Designing an antibody Fv against ribosomal protein uL22

How does an antibody grip a surface where charges of both signs lie among nonpolar side chains, and where helices give way to a polar loop? This site on uL22, a protein of the bacterial large ribosomal subunit, poses that problem: each polar group a binder covers gives up water and needs a partner in return. Every structure and outcome here comes from computational prediction, and no binding was measured.

Target sequence: MESTAHLRFLRMSPRKISTVAELIRGKPVEAALNILKFTKRAAAKPVEKLIKSAVANATDKSKGQVDVDTLYVKTISVDQGPTQRRFMPRAMGRATPIKKKTAHVHVVLAEAKK

Starting design: VH: DVQLQESGPSLVKPSQTLSLTCSVTGDSVTSYAWSWIRKFPGNRLEYMGFVNYRGTTYYNPSLKSRISITRDTSKNQYYLDLNSVTTEDTATYYCANRNLTYWGQGTLVTVSA VL: DIVLTQSPATLSVTPGNSVSLSCRASQSIYFYLHWYQQKSHESPRLLIKYAFIRASGIPSRFSGSGSGTDFTLSINSVETEDFGMYFCQQSKSRLYTFGGGTKLEIK

Co-folded model of the target and the binder:
């Protein structure tokens, strides 16, 4: 049994999210949540919420047949989303062009092997 | 839409077996894992256990020697048997799916001599 | 067993006001905490699953928050139909346990 969850248009660069994703790839869900709880990175909270949504989807899809303590992060992938161009105000009426990157994050949970 | 209905006796004598039936409509009994829950006088809820699609059971350890949860796929029903009841087993009994999203209406079972 | 402690035991509120109900777990249950409403002579009704997800058909005035051991159910602008008992339940363990309940009553 596998379940998925998706986070689209996250206003954060894919690289910053991938750093956090690497920490939890392949981990049991409970271990992943503990890692994310203590990770001092901006991407930790959105990824944590994504994992929680995937667990809820797993229990719904399985109609209560899955034990949540058997779930692990099978895959987590980070794709580049649209890049938005914005300006950062500066002194003397100037503005600096900046790029606001977005990302799409996809997670697959699966039941651990026996 | 899934609907659940409990049926069985409302009065059971001490030392007897409490036997309840949950009738499932709107989907197959094999589609979900199914639970029994009871509410004691004073509003305390106790989870009793579940049966999954393969017929594998889990029971609350406090009840393990006395409880049996079974099902009959041909009748689309699942069952609770609680052996050797005492007055402390007086409660409203509910059937529900394991996610606890669908509940029966509940049936009060009184254990008294 | 994982013990869930709900507070307050009774909460009196005037319709239109907002309330928060607390559920505290004896050990970390991550986010595996669910909220139910039970009115007199009715079966429990799932309101919030997994701490923050509203169940199907539940009004947006209900919301949930918390993780670990401390959880909150919030009801914004309480309506007369909201009075009754509220229970929390954990699914971290296969042995589900319930809180003792909070009675929400008209002030």
């Amino acid at each position: 049994m596998e379940s998925t969850a998706h986070l689209r248009f996250l206003r954060m660069s894919p690289r910053k999210i991938s750093t956090v994703a690497e920490l939890i790839r392949g981990k049991p869900v409970e271990a992943a949540l503990n890692i994310l709880k203590f990770t001092k990175r901006a991407a930790a909270k959105p990824v944590e919420k994504l994992i929680k949504s995937a667990v809820a989807n797993a229990t719904d899809k399985s109609k209560g047949q899955v034990d949540v303590d058997t779930l692990y992060v099978k895959t987590i992938s980070v794709d580049q989303g649209p890049t938005q161009r914005r300006f950062m105000p500066r002194a003397m009426g100037r503005a600096t062009p900046i790029k606001k990157k977005t990302a799409h994050v996809h997670v697959v949970l699966a039941e651990a092997k026996k | 839409d899934v609907q659940l209905q409990e049926s069985g006796p409302s009065l059971v004598k001490p030392s007897q077996t409490l036997s309840l039936t949950c009738s499932v409509t709107g989907d197959s009994v094999t589609s979900y894992a199914w639970s029994w829950i009871r509410k004691f006088p004073g509003n305390r809820l106790e989870y009793m256990g579940f049966v999954n699609y393969r017929g594998t059971t889990y029971y609350n350890p406090s009840l393990k020697s006395r409880i049996s949860i079974t099902r009959d796929t041909s009748k689309n029903q699942y069952y609770l048997d609680l052996n050797s009841v005492t007055t402390e087993d007086t409660a409203t009994y509910y059937c529900a799916n394991r996610n606890l999203t669908y509940w029966g209406q509940g049936t009060l079972v009184t254990v008294s001599a | 067993d994982i013990v869930l402690t709900q507070s307050p035991a009774t909460l009196s509120v005037t319709p239109g006001n907002s309330v928060s109900l607390s559920c505290r777990a004896s050990q970390s249950i991550y986010f595996y905490l669910h909220w139910y409403q039970q009115k007199s002579h009715e079966s429990p009704r799932l309101l919030i699953k997994y701490a923050f997800i509203r169940a199907s058909g539940i009004p947006s005035r209900f919301s949930g928050s918390g993780s670990g051991t401390d959880f909150t159910l919030s009801i914004n602008s309480v309506e007369t139909e909201d009075f009754g008992m509220y229970f929390c339940q954990q699914s971290k363990s296969r042995l589900y346990t319930f809180g003792g309940g909070t009675k929400l009553e008209i002030k």

HC and LC mark the binder's heavy and light chains, and residues without either label belong to the target. Numbering is sequential along each chain and follows no antibody scheme. Each round starts from the running best and is compared with it.

LC A51, in CDR-L2, has no steady contact with the target. What does LC A51E do? It is predicted to strengthen binding and becomes part of the running best. The glutamate forms a salt bridge with K52 on a target helix, a gain that seems to outweigh the loss of the hydrogen bond between LC Y30 and N34.

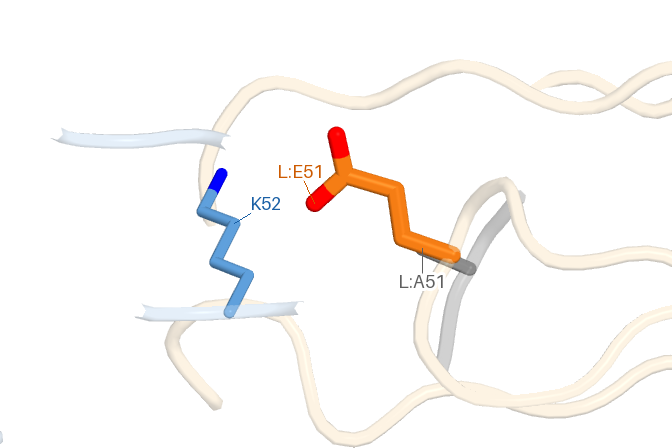
LC A51E beside K52, with the old side chain in gray, the new one in orange and the target residue in blue. Each close-up shows one of several predicted models, with close polar atoms joined by dashes; the text follows the consensus of the predictions, so the two can differ.

In CDR-L1, LC F31 rests against L33, K52 and V55. How does LC F31P fare? Predicted binding weakens greatly, and the substitution is dropped. The complex cannot be placed reliably, so new contacts are unknown. Proline probably leaves this largely nonpolar patch uncovered, and it may also distort the loop.

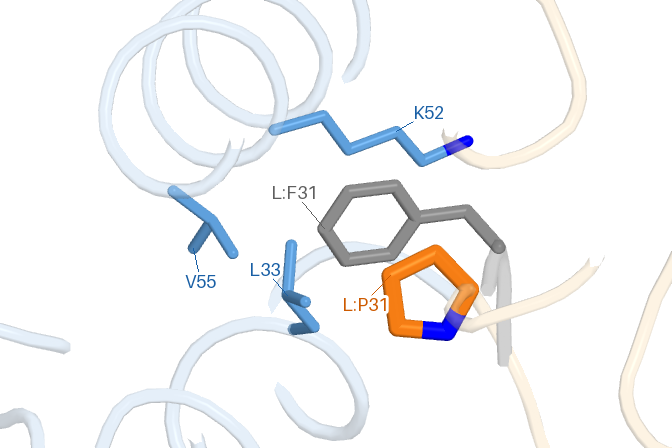
LC F31P with target residues L33, K52 and V55.

HC T30 in CDR-H1 grazes Q65, while HC Y53 in CDR-H2 lies against Q65 and hydrogen bonds to it through the backbone. What follows from HC T30S + HC Y53N? The pair is predicted to strengthen binding, and both are carried forward. Serine makes no steady contact, and asparagine keeps the interactions tyrosine had. These contacts do not explain the gain, and neither substitution can be credited alone.

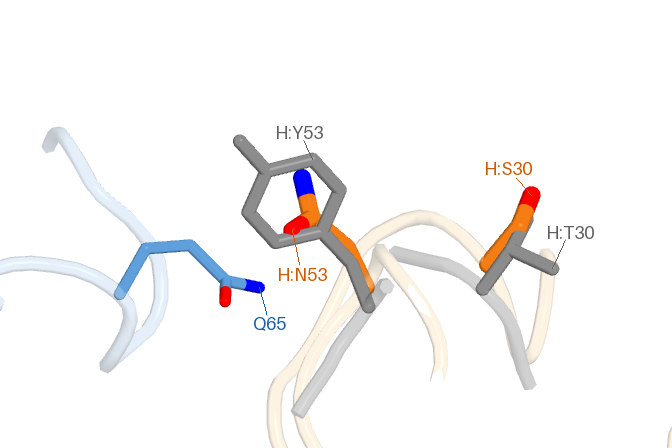
HC T30S + HC Y53N near target residue Q65.

HC D27 in CDR-H1 forms a salt bridge with K63, and LC Y30 in CDR-L1 leans on E30. What is the effect of HC D27E + LC Y30L? Predicted binding is about the same, so the running best stands. Both contacts survive, and LC Y32 now reaches V55. Either acid apparently serves the lysine, and contact with E30 does not seem to require a ring.

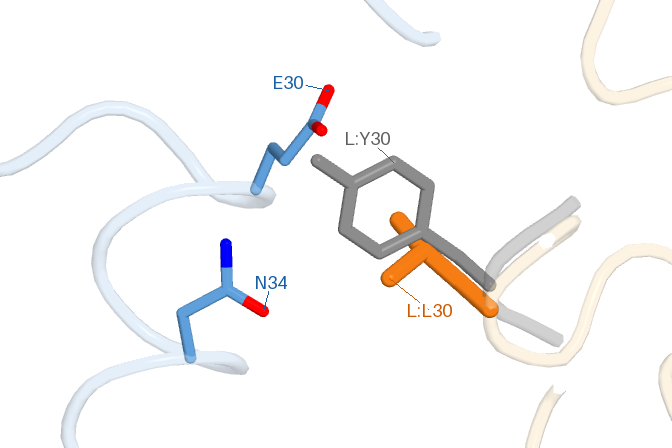
LC Y30L with target residues E30 and N34.

HC T56 sits in CDR-H2 without a steady target contact. What happens with HC T56S? The substitution leaves predicted binding essentially unchanged and is not kept. Serine finds no steady partner either, so the missing methyl group probably matters little to the interface.

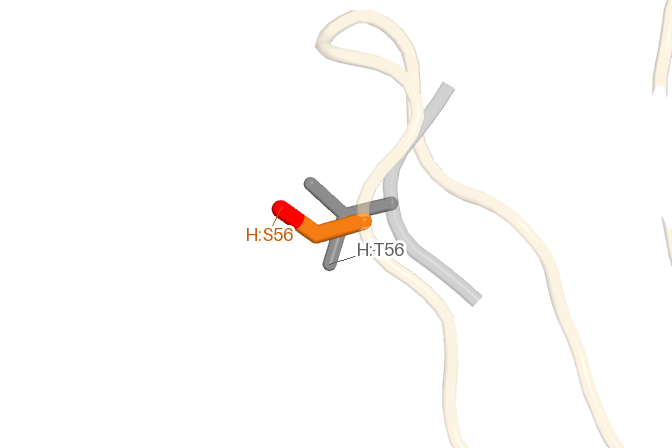
HC T56S, with no target residue close enough to draw.

The backbone of HC A33, in CDR-H1, hydrogen bonds to the backbone of K63. What does HC A33Q bring? It is predicted to weaken binding sharply and is discarded. Glutamine only brushes G64 and Q65, and the bond to K63 disappears. HC N53 also loses its backbone bond to Q65, and HC R98 in CDR-H3 loses its hold on G64. The longer side chain likely crowds the target loop away from its partners.

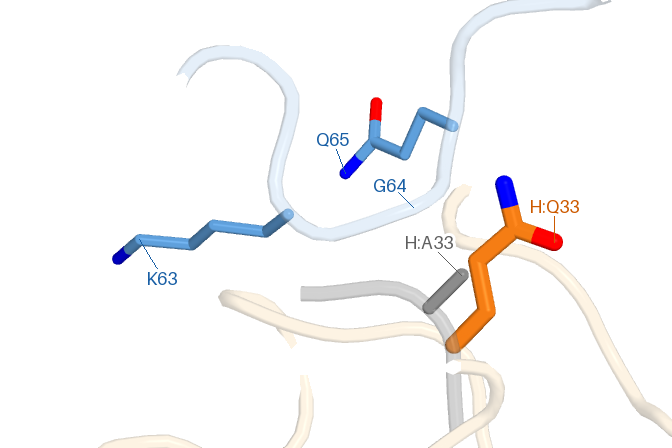
HC A33Q beside target residues K63, G64 and Q65.

In the running best, LC K92 of CDR-L3 makes only glancing contact with E30. How does LC K92Y compare? There is little change in predicted binding, and lysine stays. Tyrosine touches E30 just as lightly, while LC Y30 gains a hydrogen bond to it. The substituted position appears to be peripheral.

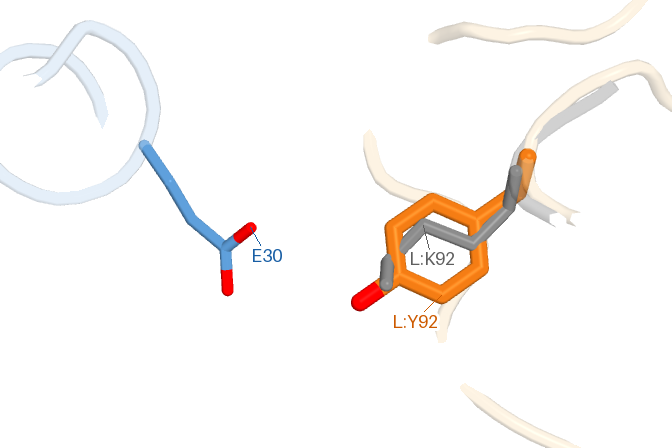
LC K92Y near target residue E30.

HC S31, in CDR-H1, lightly touches K63 and Q65. What comes of HC S31R? Binding is predicted to weaken greatly, so serine remains. Arginine merely skims Q65. Although HC N99 gains contact with G64, HC A33 loses its backbone bond to K63, and HC R98 loses both its hydrogen bond to G64 and its salt bridge with D67. A bulky cation near K63 may disturb how the whole loop sits.

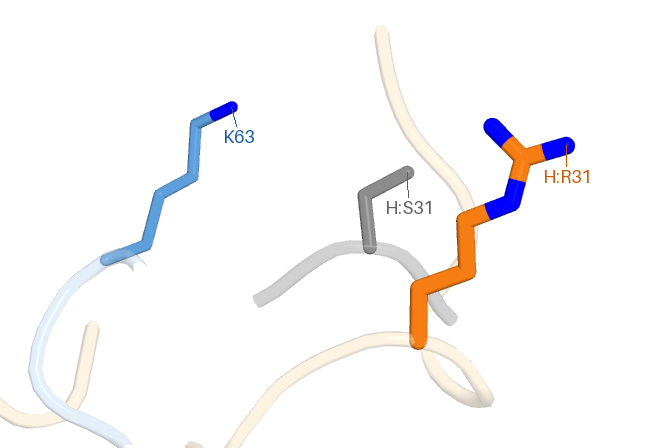
HC S31R beside target residue K63.

This round returns to HC A33, with its backbone bond to K63, and LC K92, which grazes E30. What does HC A33T + LC K92V do? The pair is predicted to weaken binding and is set aside. Threonine keeps the K63 bond, presses against G64, and adds hydrogen bonds to the G64 backbone and to Q65. Valine has no steady contact, and LC Y50 no longer packs against T59. A larger residue at HC position 33 may shift the fit despite its added bonds, but the valine could also be responsible.

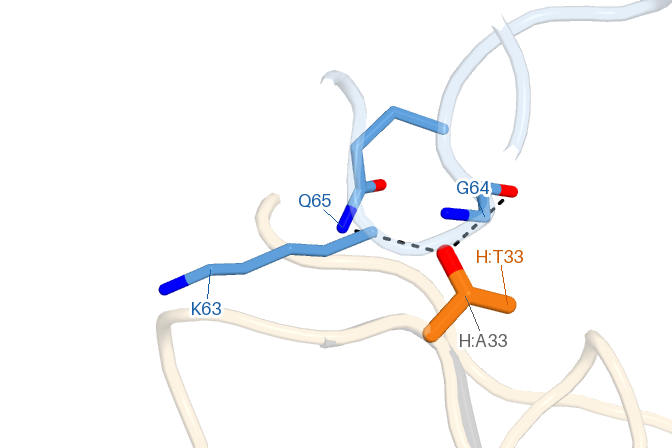
HC A33T with target residues K63, G64 and Q65.

LC F31 covers L33, K52 and V55 with its ring. What happens when LC F31Y adds a hydroxyl? Predicted binding becomes far weaker, and phenylalanine is retained. Tyrosine covers the same residues and LC Y30 gains a hydrogen bond to E30, but the salt bridge from LC E51 to K52 breaks. The patch may accommodate a polar group poorly, with the hydroxyl unsettling the nearby charge pair.

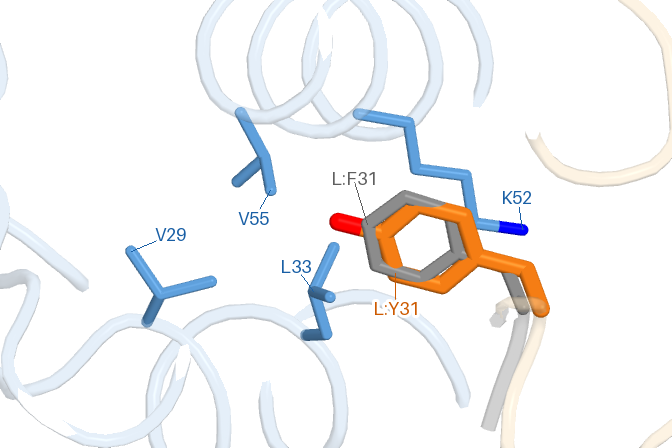
LC F31Y among target residues V29, L33, K52 and V55.

HC Y32 in CDR-H1 lies against K63. How does the design respond to HC Y32P? The substitution is predicted to weaken binding severely and is rejected. Proline contacts K63 and Q65, and HC N99 reaches G64, but HC A33 loses its backbone bond to K63 and HC N53 lets go of Q65. Proline's restricted backbone probably reshapes CDR-H1 where it pairs with the target loop.

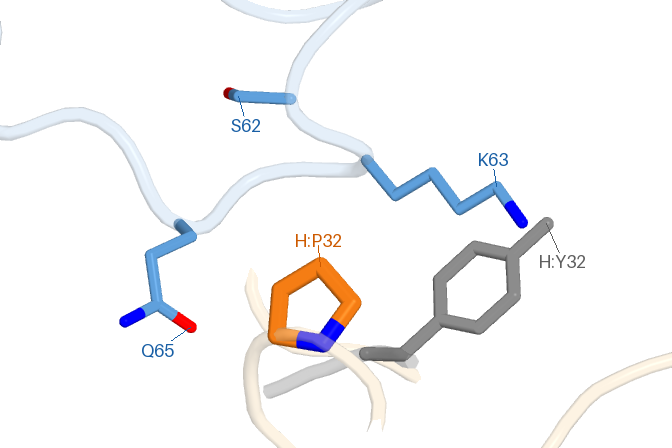
HC Y32P near target residues S62, K63 and Q65, with the old binder laid onto the new pose.

LC Y32 in CDR-L1 hydrogen bonds to E30 and rests on V68, while LC F52 in CDR-L2 lies along K49 and K52. What results from LC Y32V + LC F52G? Binding is predicted to weaken, and neither is kept. Valine loses the hydrogen bond and scarcely reaches V68, and glycine has no steady contact. Removing the rings likely leaves the helices less well covered, though the cost cannot be divided between the substitutions.

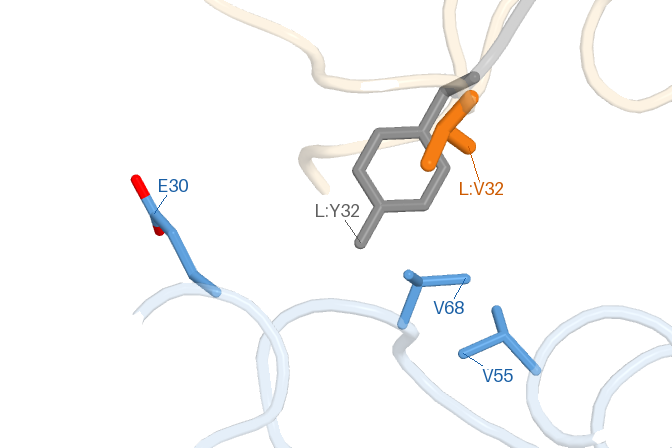
LC Y32V with target residues E30, V55 and V68.

What if LC F31E puts an acid in place of the ring that sits on L33, K52 and V55? This is predicted to weaken binding, so the running best holds. Glutamate keeps only the packing against K52, without a salt bridge. LC Y30 now touches L33, and the backbone of LC S67 hydrogen bonds to K37. These gains may soften the loss, but a carboxylate seems a poor cover for leucine and valine.

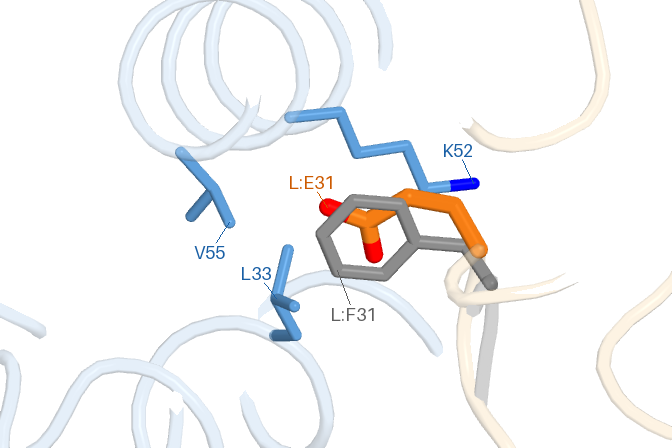
LC F31E facing target residues L33, K52 and V55.

HC N99 in CDR-H3 touches T59 and hydrogen bonds to its backbone, and LC F52 lies against K49 and K52. Where does HC N99Y + LC F52E lead? Predicted binding stays roughly level, and the pair is not adopted. Tyrosine contacts T59 and G64 and bonds to the V66 backbone, while glutamate forms salt bridges with both lysines. LC Y30 gains contact with L33 and N34, and LC F31 with I51, but LC Y50 stops packing against T59. The new interactions may only repay lost packing and the cost of shedding water, or one substitution may offset the other.

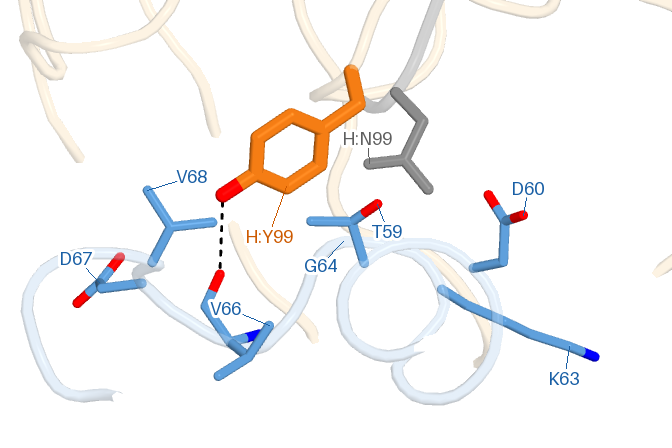
HC N99Y with target residues including T59, G64 and V66.

HC N52, in CDR-H2, just brushes Q65. What does HC N52Y change? It is predicted to strengthen binding and joins the running best. Tyrosine lies against D67 and hydrogen bonds to it. Its ring probably spans a gap that asparagine could not, and its hydroxyl is a suitable donor for an aspartate.

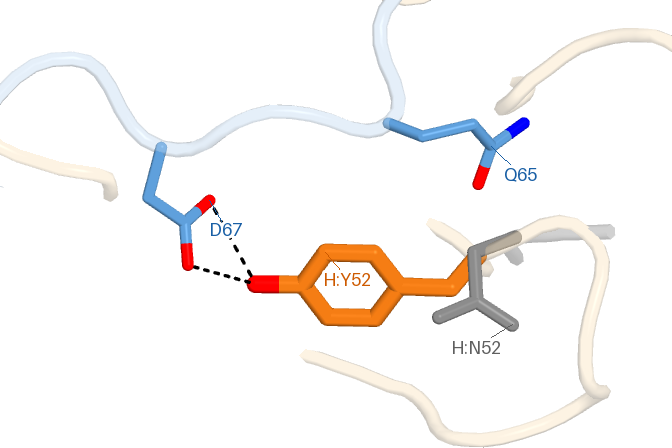
HC N52Y beside target residues Q65 and D67.

The overall best design carries LC A51E + HC T30S + HC Y53N + HC N52Y. It is predicted to bind far more strongly than the starting design, and its interface is modelled with confidence.

Final design: VH: DVQLQESGPSLVKPSQTLSLTCSVTGDSVSSYAWSWIRKFPGNRLEYMGFVYNRGTTYYNPSLKSRISITRDTSKNQYYLDLNSVTTEDTATYYCANRNLTYWGQGTLVTVSA VL: DIVLTQSPATLSVTPGNSVSLSCRASQSIYFYLHWYQQKSHESPRLLIKYEFIRASGIPSRFSGSGSGTDFTLSINSVETEDFGMYFCQQSKSRLYTFGGGTKLEIK

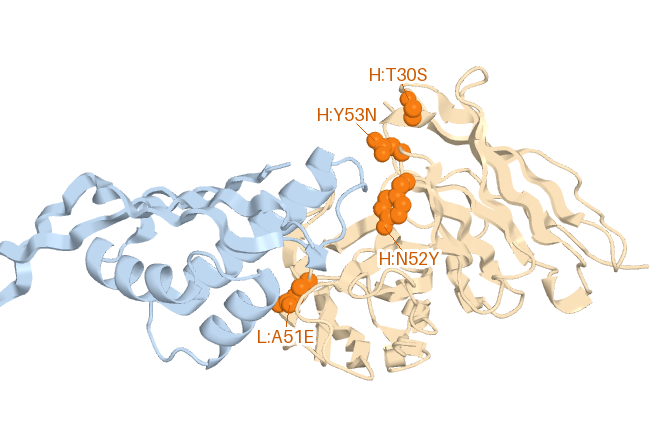
The final complex, with the target in pale blue, the binder in pale orange and the side chains that differ from the start as orange spheres.

On the target's helices, the predictions favor nonpolar cover bordered by complementary charges. LC F31 suits the patch of L33, K52 and V55 better than proline, tyrosine or glutamate does, and an acid at LC position 51 pairs usefully with K52. The rings of LC Y32, LC Y50 and LC F52 extend the cover, while LC K49 pairs with D60. Shrinking LC Y32 and LC F52 together is disfavored, whereas LC positions 30 and 92 and HC position 56 appear to allow some variation.

Along the target loop from K63 to D67, the predictions favor a close fit to the backbone. That means a small alanine at HC position 33, an acid at HC position 27 facing K63, and HC R98 and HC Y52 both engaging D67. HC S30 and HC N53 are supported only as a pair. Avoid a bulky cation at HC position 31, proline at HC position 32 and a long side chain at HC position 33: each costs the backbone bond to K63 and is predicted to weaken binding greatly.